The chemical problem at this site is how to cover exposed aromatic rings and prolines while also satisfying the polar side chains and loop backbone that lie among them. The target is a ricin B lectin domain-containing protein from Scleroderma citrinum Foug A, and the binder is a nanobody, numbered sequentially rather than by an antibody scheme. All structures and binding effects here are computed; none is measured.

Target sequence: MSNTLQISGDNYISTSSIYVGVNSSSQVVVNGAKTKFNFKYDSGSYTISYTDKSGTKYVQLDGPKPPPLHVIVGGAGQKWVINPVSGKPSTYSISPVSDPKHAWSDPGKGVNPRWIYDQENPDSTQPQLEFLISAN

Starting nanobody: EVQLVESGGGLVQPGGSLRLSCTASGMTSSFFIMGWYRQAPGNQRELAATIDFADYTYYADSVKGRFTISRDKNTVYLQMNSLKPEDTAVYYCHLVILGRRGPFLHYWGQGTQVTVSS

Predicted starting complex, target first:
Amino acid sequence: MSNTLQISGDNYISTSSIYVGVNSSSQVVVNGAKTKFNFKYDSGSYTISYTDKSGTKYVQLDGPKPPPLHVIVGGAGQKWVINPVSGKPSTYSISPVSDPKHAWSDPGKGVNPRWIYDQENPDSTQPQLEFLISAN
Amino acid sequence: EVQLVESGGGLVQPGGSLRLSCTASGMTSSFFIMGWYRQAPGNQRELAATIDFADYTYYADSVKGRFTISRDKNTVYLQMNSLKPEDTAVYYCHLVILGRRGPFLHYWGQGTQVTVSS
């Protein structure tokens, strides 16, 4: 049975007990703002959207820059693979469908803005690659 | 050993301009964030602007539209236009080196004084 059925609709994302949000420059950041992201599942992958006063925007990589790439909201978006982290409830890695060797990475405390990067993932069990996704 | 050298501070009248620079030497990685923080007397150090290895930028609301951060290799610049007395502060260069593993390394410059006064 697939655990992918657990993510649907509006959810919050966090890492290291700090919420992931969207800043005024449309960048996805670890900023502590409790922010709704809408998850839509389709055939093994997700689109992720964010809605504010200006409308609905989609989570995507900021290309065609050299890697590692930023995660932003804007444009048409893209598809993401969301994989459970073994042994950790509601905890996931998030990877672009087009490049599953990369994943969302939190650069950690002391970085400001604390931008989420799409970074080559040498070990899927590292905490900087782990994101809690929960409706509550 | 990583070192940061800042320059370009000084005294300027309101409405004037200054250009700060910061050169990083001894870096072991091409994955980094550089930025400018500022600290006025009695205040906490606050972010003014940042730029990373991919030239992605961010500005504090208080400086957006007036300051421009840019980079040439390991040197970061802060072009400060339309300066106001409230921009008076010590400006510190900040470097974060991003790794694939382990702790991220933070480095600070010695600071350069910017004074905006009639």

Initially, the binder's CDR1 and CDR2 meet target P68, H70, W115 and Y117, while CDR3 reaches the loop around target P107 and G110. Each mutant carries one swap in the binder and is compared with the parent sequence, the best design up to that point.

The F104R mutant is predicted to bind more strongly than the starting nanobody. In CDR3, the phenylalanine simply rests against target P107. Arginine keeps that contact and adds a hydrogen bond to the proline's backbone, probably benefiting from an aliphatic stem that ends in a donor. It joins the parent sequence.

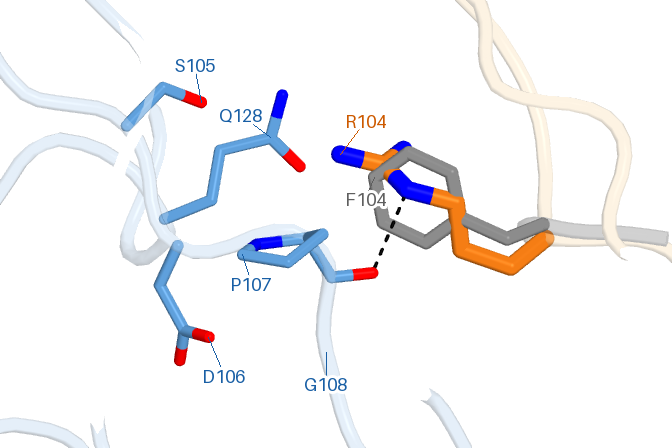
F104R near target P107, with the old side chain gray, the new one orange and target residues blue. Here and below, any dashes link polar atoms that lie close in one sampled model; only those that persist from model to model count as bonds in the text.

I33Q brings a large gain in predicted affinity. This CDR1 isoleucine lies against target W115. Glutamine stays there, but its amide also hydrogen-bonds to target Y117 and the P113 backbone, partners a hydrocarbon cannot satisfy. Binder F31 gains contact with target Y117 and Q119, and framework Y37 bonds to target N112, suggesting that the surrounding interface settles too. The parent sequence now carries F104R/I33Q.

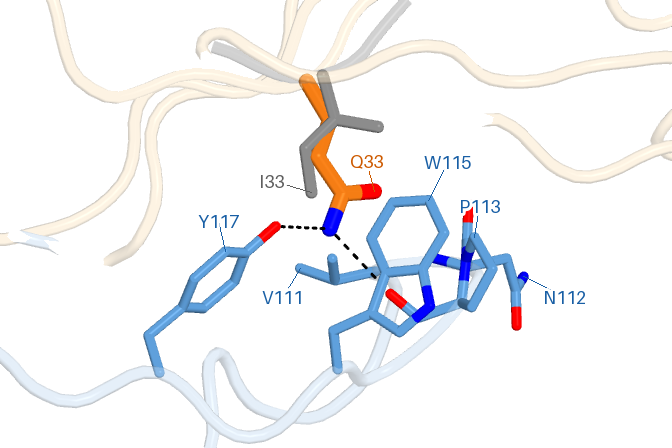
I33Q among target P113, W115 and Y117.

In the modelled complex, V96M sharply reduces affinity. The CDR3 valine sits against target V111, whereas the methionine mutant finds no reliable binding pose. The longer chain may not fit a spot suited to a compact one, and valine stays.

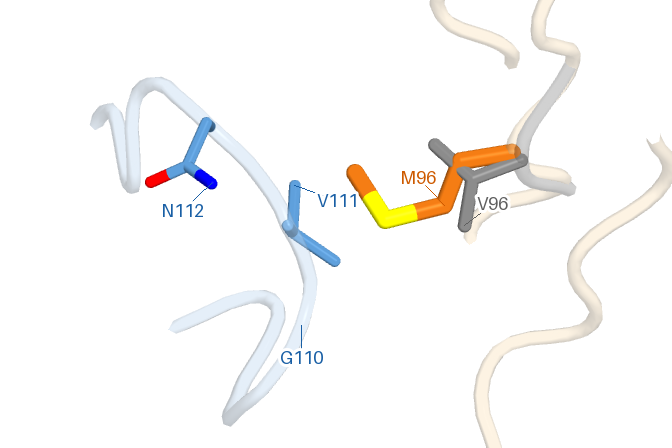
V96M laid onto the parent pose beside target V111.

Under Q33V, predicted affinity falls steeply. Valine loses the glutamine's hydrogen bonds and only grazes target V111, W115 and Y117. Binder Y56 also leaves target D62, and binder L98 leaves target V111. As with the original isoleucine, a branched hydrocarbon seems a poor match for this partly polar patch.

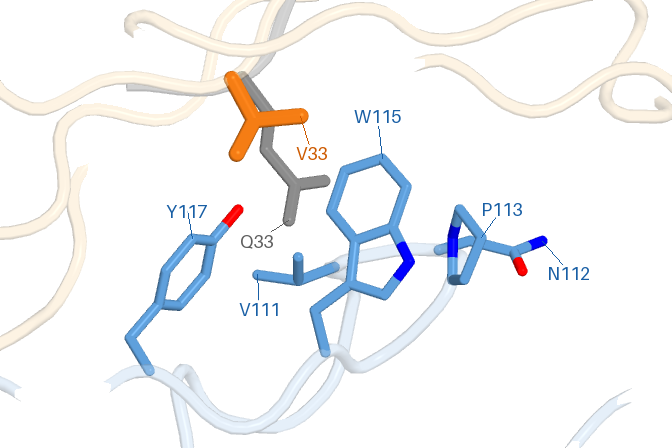
Q33V near target V111, W115 and Y117.

Think of T50Y as a major downgrade to predicted binding. The CDR2 threonine nestles against target P113 and W115 and hydrogen-bonds to the N112 backbone. With tyrosine there is no convincing pose, plausibly because the ring needs more room and carries its hydroxyl much farther out.

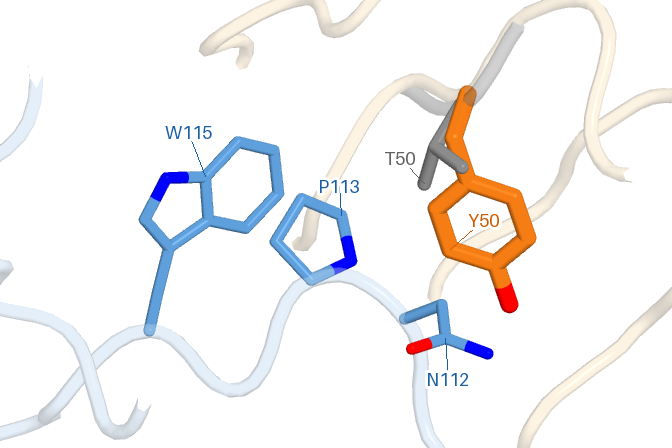
T50Y laid onto the parent pose by target N112, P113 and W115.

The R100K mutant loses much of the parent's computed binding strength. This CDR3 arginine forms a salt bridge with target E120 in the starting design, but by now only brushes target Q119 and Q128. Lysine keeps the charge and makes no persistent contact. So small a change in contacts does not explain so large a loss.

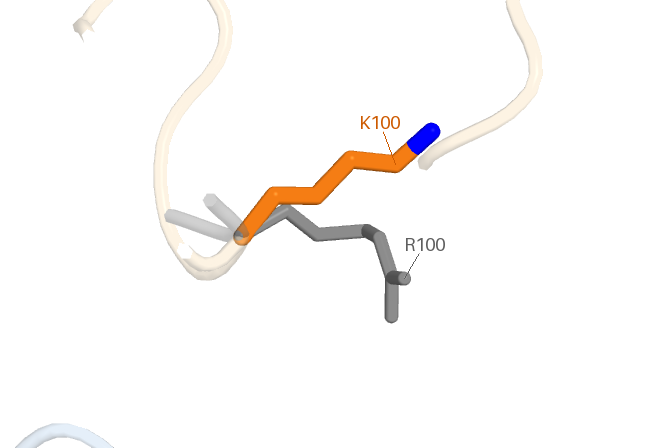
R100K, with no target residue close enough to be drawn.

H106K gives a loss in predicted affinity. Both side chains lie against target G110 from CDR3, so the visible difference is elsewhere: binder Y37 loses its bond to target N112, and binder V96 comes away from target V111. Histidine may help seat the binder against this whole loop.

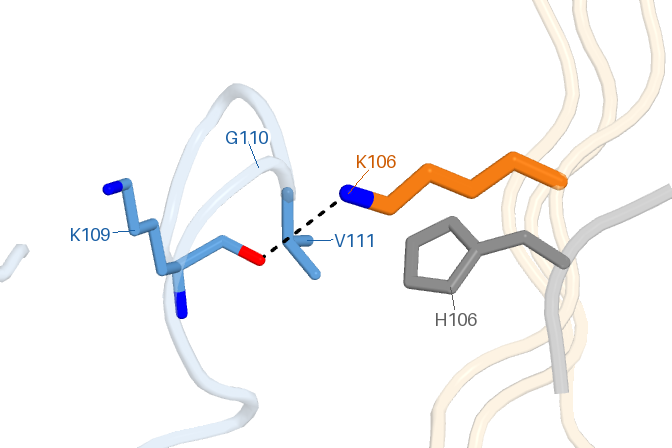
H106K beside target K109, G110 and V111.

For the modelled complex, Y56T is a strongly affinity-reducing change. The CDR2 tyrosine spreads across target Q27, D62, H70 and W115, and hydrogen-bonds to D62. The threonine mutant has no dependable pose. It retains a hydroxyl, but presumably lacks both the reach and the flat surface of the ring.

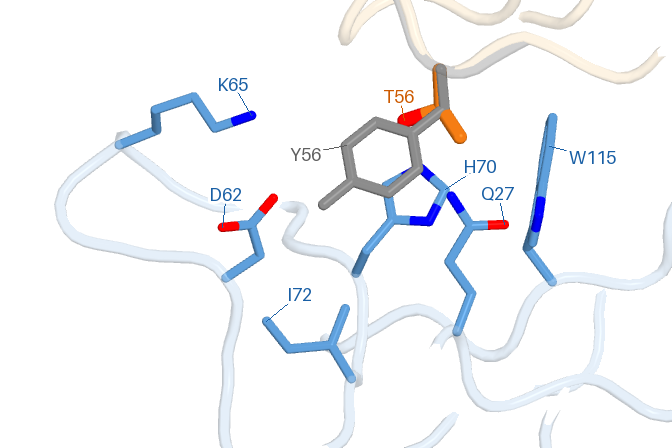
Y56T laid onto the parent pose near target Q27, D62, H70 and W115.

With Y56N, computed affinity also drops a long way. Asparagine offers a planar, polar group in place of the tyrosine, yet no trustworthy complex emerges. Hydrogen-bonding ability alone apparently cannot replace a ring lying against target H70 and W115.

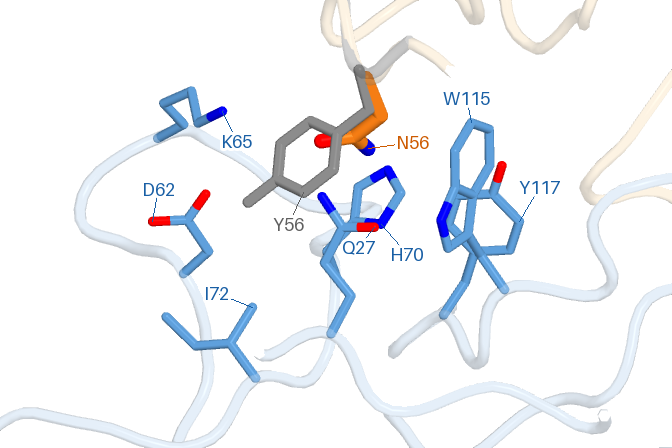
Y56N laid onto the parent pose near target D62, H70 and W115.

F31M amounts to a large downgrade in predicted binding. In CDR1, methionine keeps the phenylalanine's contacts with target P68 and Y117 but misses Q119. New contacts appear, including binder Q33 to the target N112 backbone, binder F53 to target H70 and binder R104 to target S105. However, binder Q33 and D52 both lose their bonds to target Y117, and binder T50 leaves target P113. The rigid ring may keep the polar network around Y117 in register.

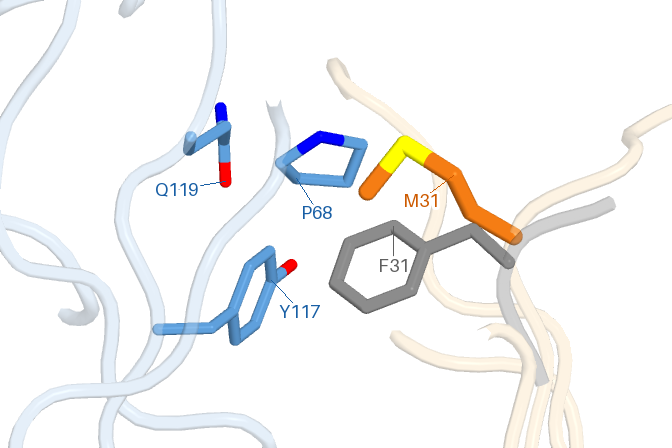
F31M against target P68, Y117 and Q119.

The interaction predicted for G99L is far weaker than the parent's. This CDR3 glycine hardly meets target Q119, and the leucine mutant cannot be placed with confidence. The contacts say little here; the loop may need glycine's backbone freedom, or lack room for a side chain.

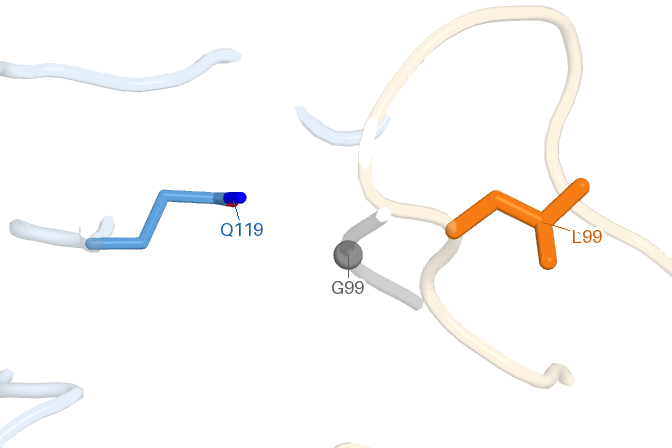
G99L laid onto the parent pose near target Q119.

Q33D produces a large loss in computed affinity, with no credible pose. Aspartate is shorter than glutamine and, when ionized, cannot donate a hydrogen bond to the carbonyl of target P113. It would also put a charge beside target W115. Taken with isoleucine and valine, this suggests the position needs a neutral amide with enough reach.

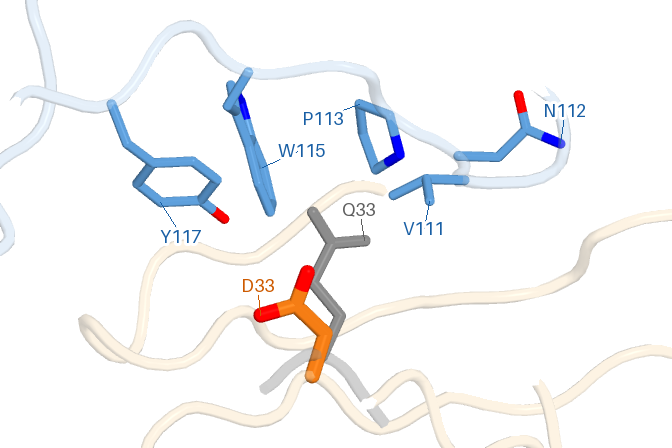
Q33D laid onto the parent pose among target P113, W115 and Y117.

In the prediction, D52E reduces affinity severely. The CDR2 aspartate hydrogen-bonds to target H70 and Y117 while touching W115. Glutamate has the same charge but yields no settled pose, so its extra methylene probably carries the carboxylate out of position.

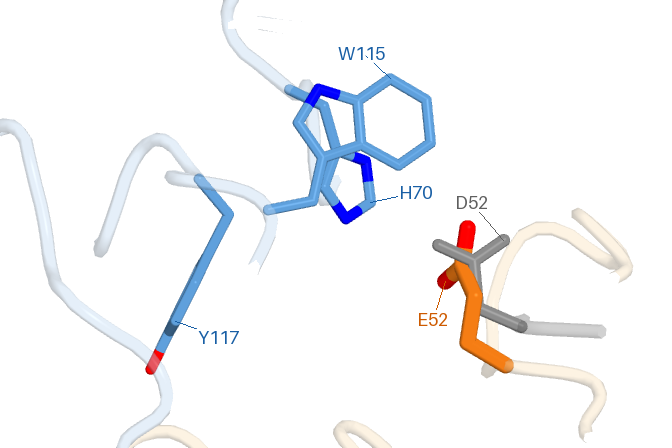
D52E near target H70, W115 and Y117.

Under D52N, predicted affinity likewise moves far downward, and the pose is again uncertain. Asparagine preserves the length but removes the charge and turns an acceptor into a donor. Together, these two swaps suggest that target H70 and Y117 want a carboxylate at just the aspartate's distance.

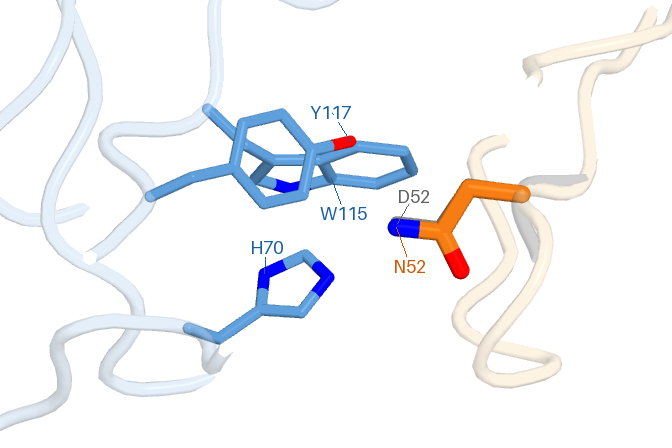
D52N laid onto the parent pose near target H70, W115 and Y117.

Y56F is a downgrade to predicted binding, though milder than threonine or asparagine at this position. The ring still covers target Q27, H70 and W115 and now touches I72, but contact with D62 goes, hydrogen bond included. Binder T57, Y58 and K64 pick up target Q27, N23 and S24 respectively, while binder Y37 and V96 release target N112 and V111. The ring seems to do much of the work, with the hydroxyl helping to anchor it.

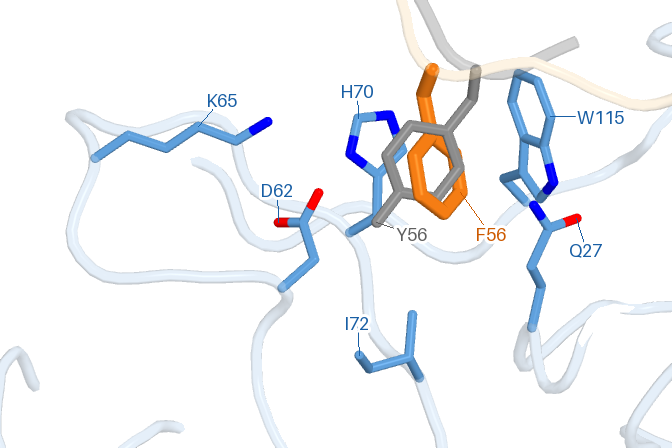
Y56F among target Q27, D62, H70, I72 and W115.

The F53Y mutant is expected to bind much more weakly than the parent sequence. In CDR2, tyrosine keeps the phenylalanine's contacts with target P68 and Y117, adds P67 and hydrogen-bonds to the P68 backbone. Binder Y56 also gains target K65, while binder Y37 loses its bond to target N112. These contacts do not readily explain the size of the loss, but they show that an added hydrogen bond need not improve a design.

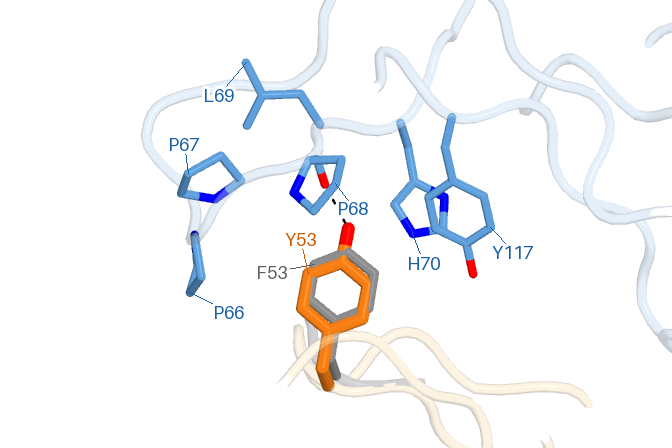
F53Y beside target P67, P68 and Y117.

Y56R gives a large loss in predicted affinity. Arginine might in principle pair with target D62, as the tyrosine hydroxyl does, but no well-defined pose results. As with threonine and asparagine, the likely problem is the missing aromatic ring over target H70 and W115.

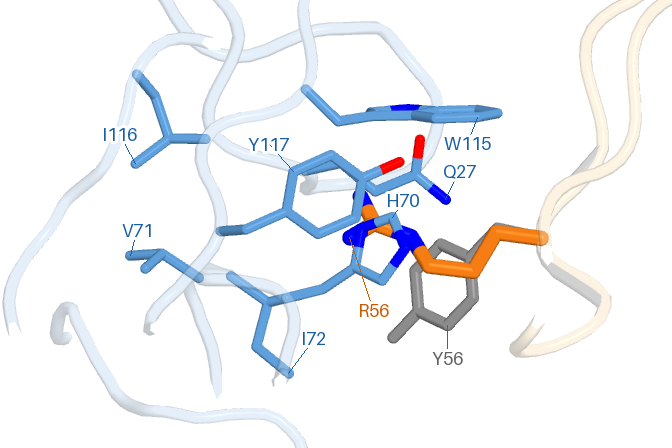
Y56R laid onto the parent pose near target Q27, H70 and W115.

The best design overall is F104R/I33Q, which has a confidently modelled interface and is predicted to bind far better than the starting nanobody.

Final sequence: EVQLVESGGGLVQPGGSLRLSCTASGMTSSFFQMGWYRQAPGNQRELAATIDFADYTYYADSVKGRFTISRDKNTVYLQMNSLKPEDTAVYYCHLVILGRRGPRLHYWGQGTQVTVSS

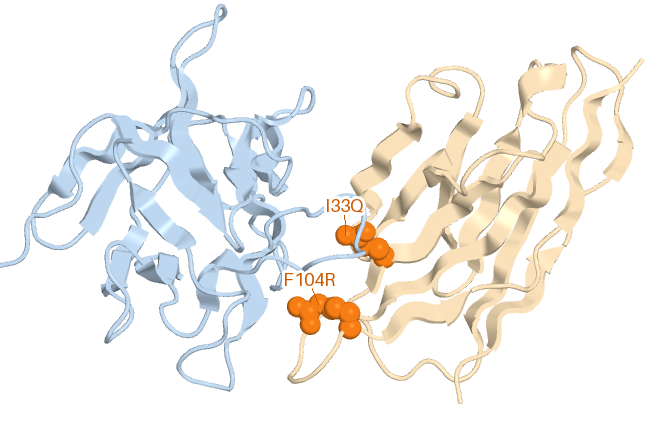
The final complex, with the target pale blue, the binder pale orange and the side chains changed by F104R/I33Q as orange spheres.

What the predictions favor is precisely placed polar groups around target H70, W115 and Y117, flanked by aromatic rings. On the binder, that means glutamine at 33 to link target Y117 with the P113 backbone, aspartate at 52 for target H70 and Y117, and a small threonine at 50. Tyrosine at 56 supplies both a ring and a bond to target D62, while phenylalanines at 31 and 53 cover target P68 and Y117. In CDR3, they favor arginine at 104 for target P107, valine at 96 for target V111 and histidine at 106 by target G110. Binder G99 and R100 are best kept, although their contacts do not show why. The predictions argue against extra bulk at 50, 96 or 99, a branched hydrocarbon or aspartate at 33, an added hydroxyl at 53, losing the ring at 31 or 56, and changing the length or charge at 52.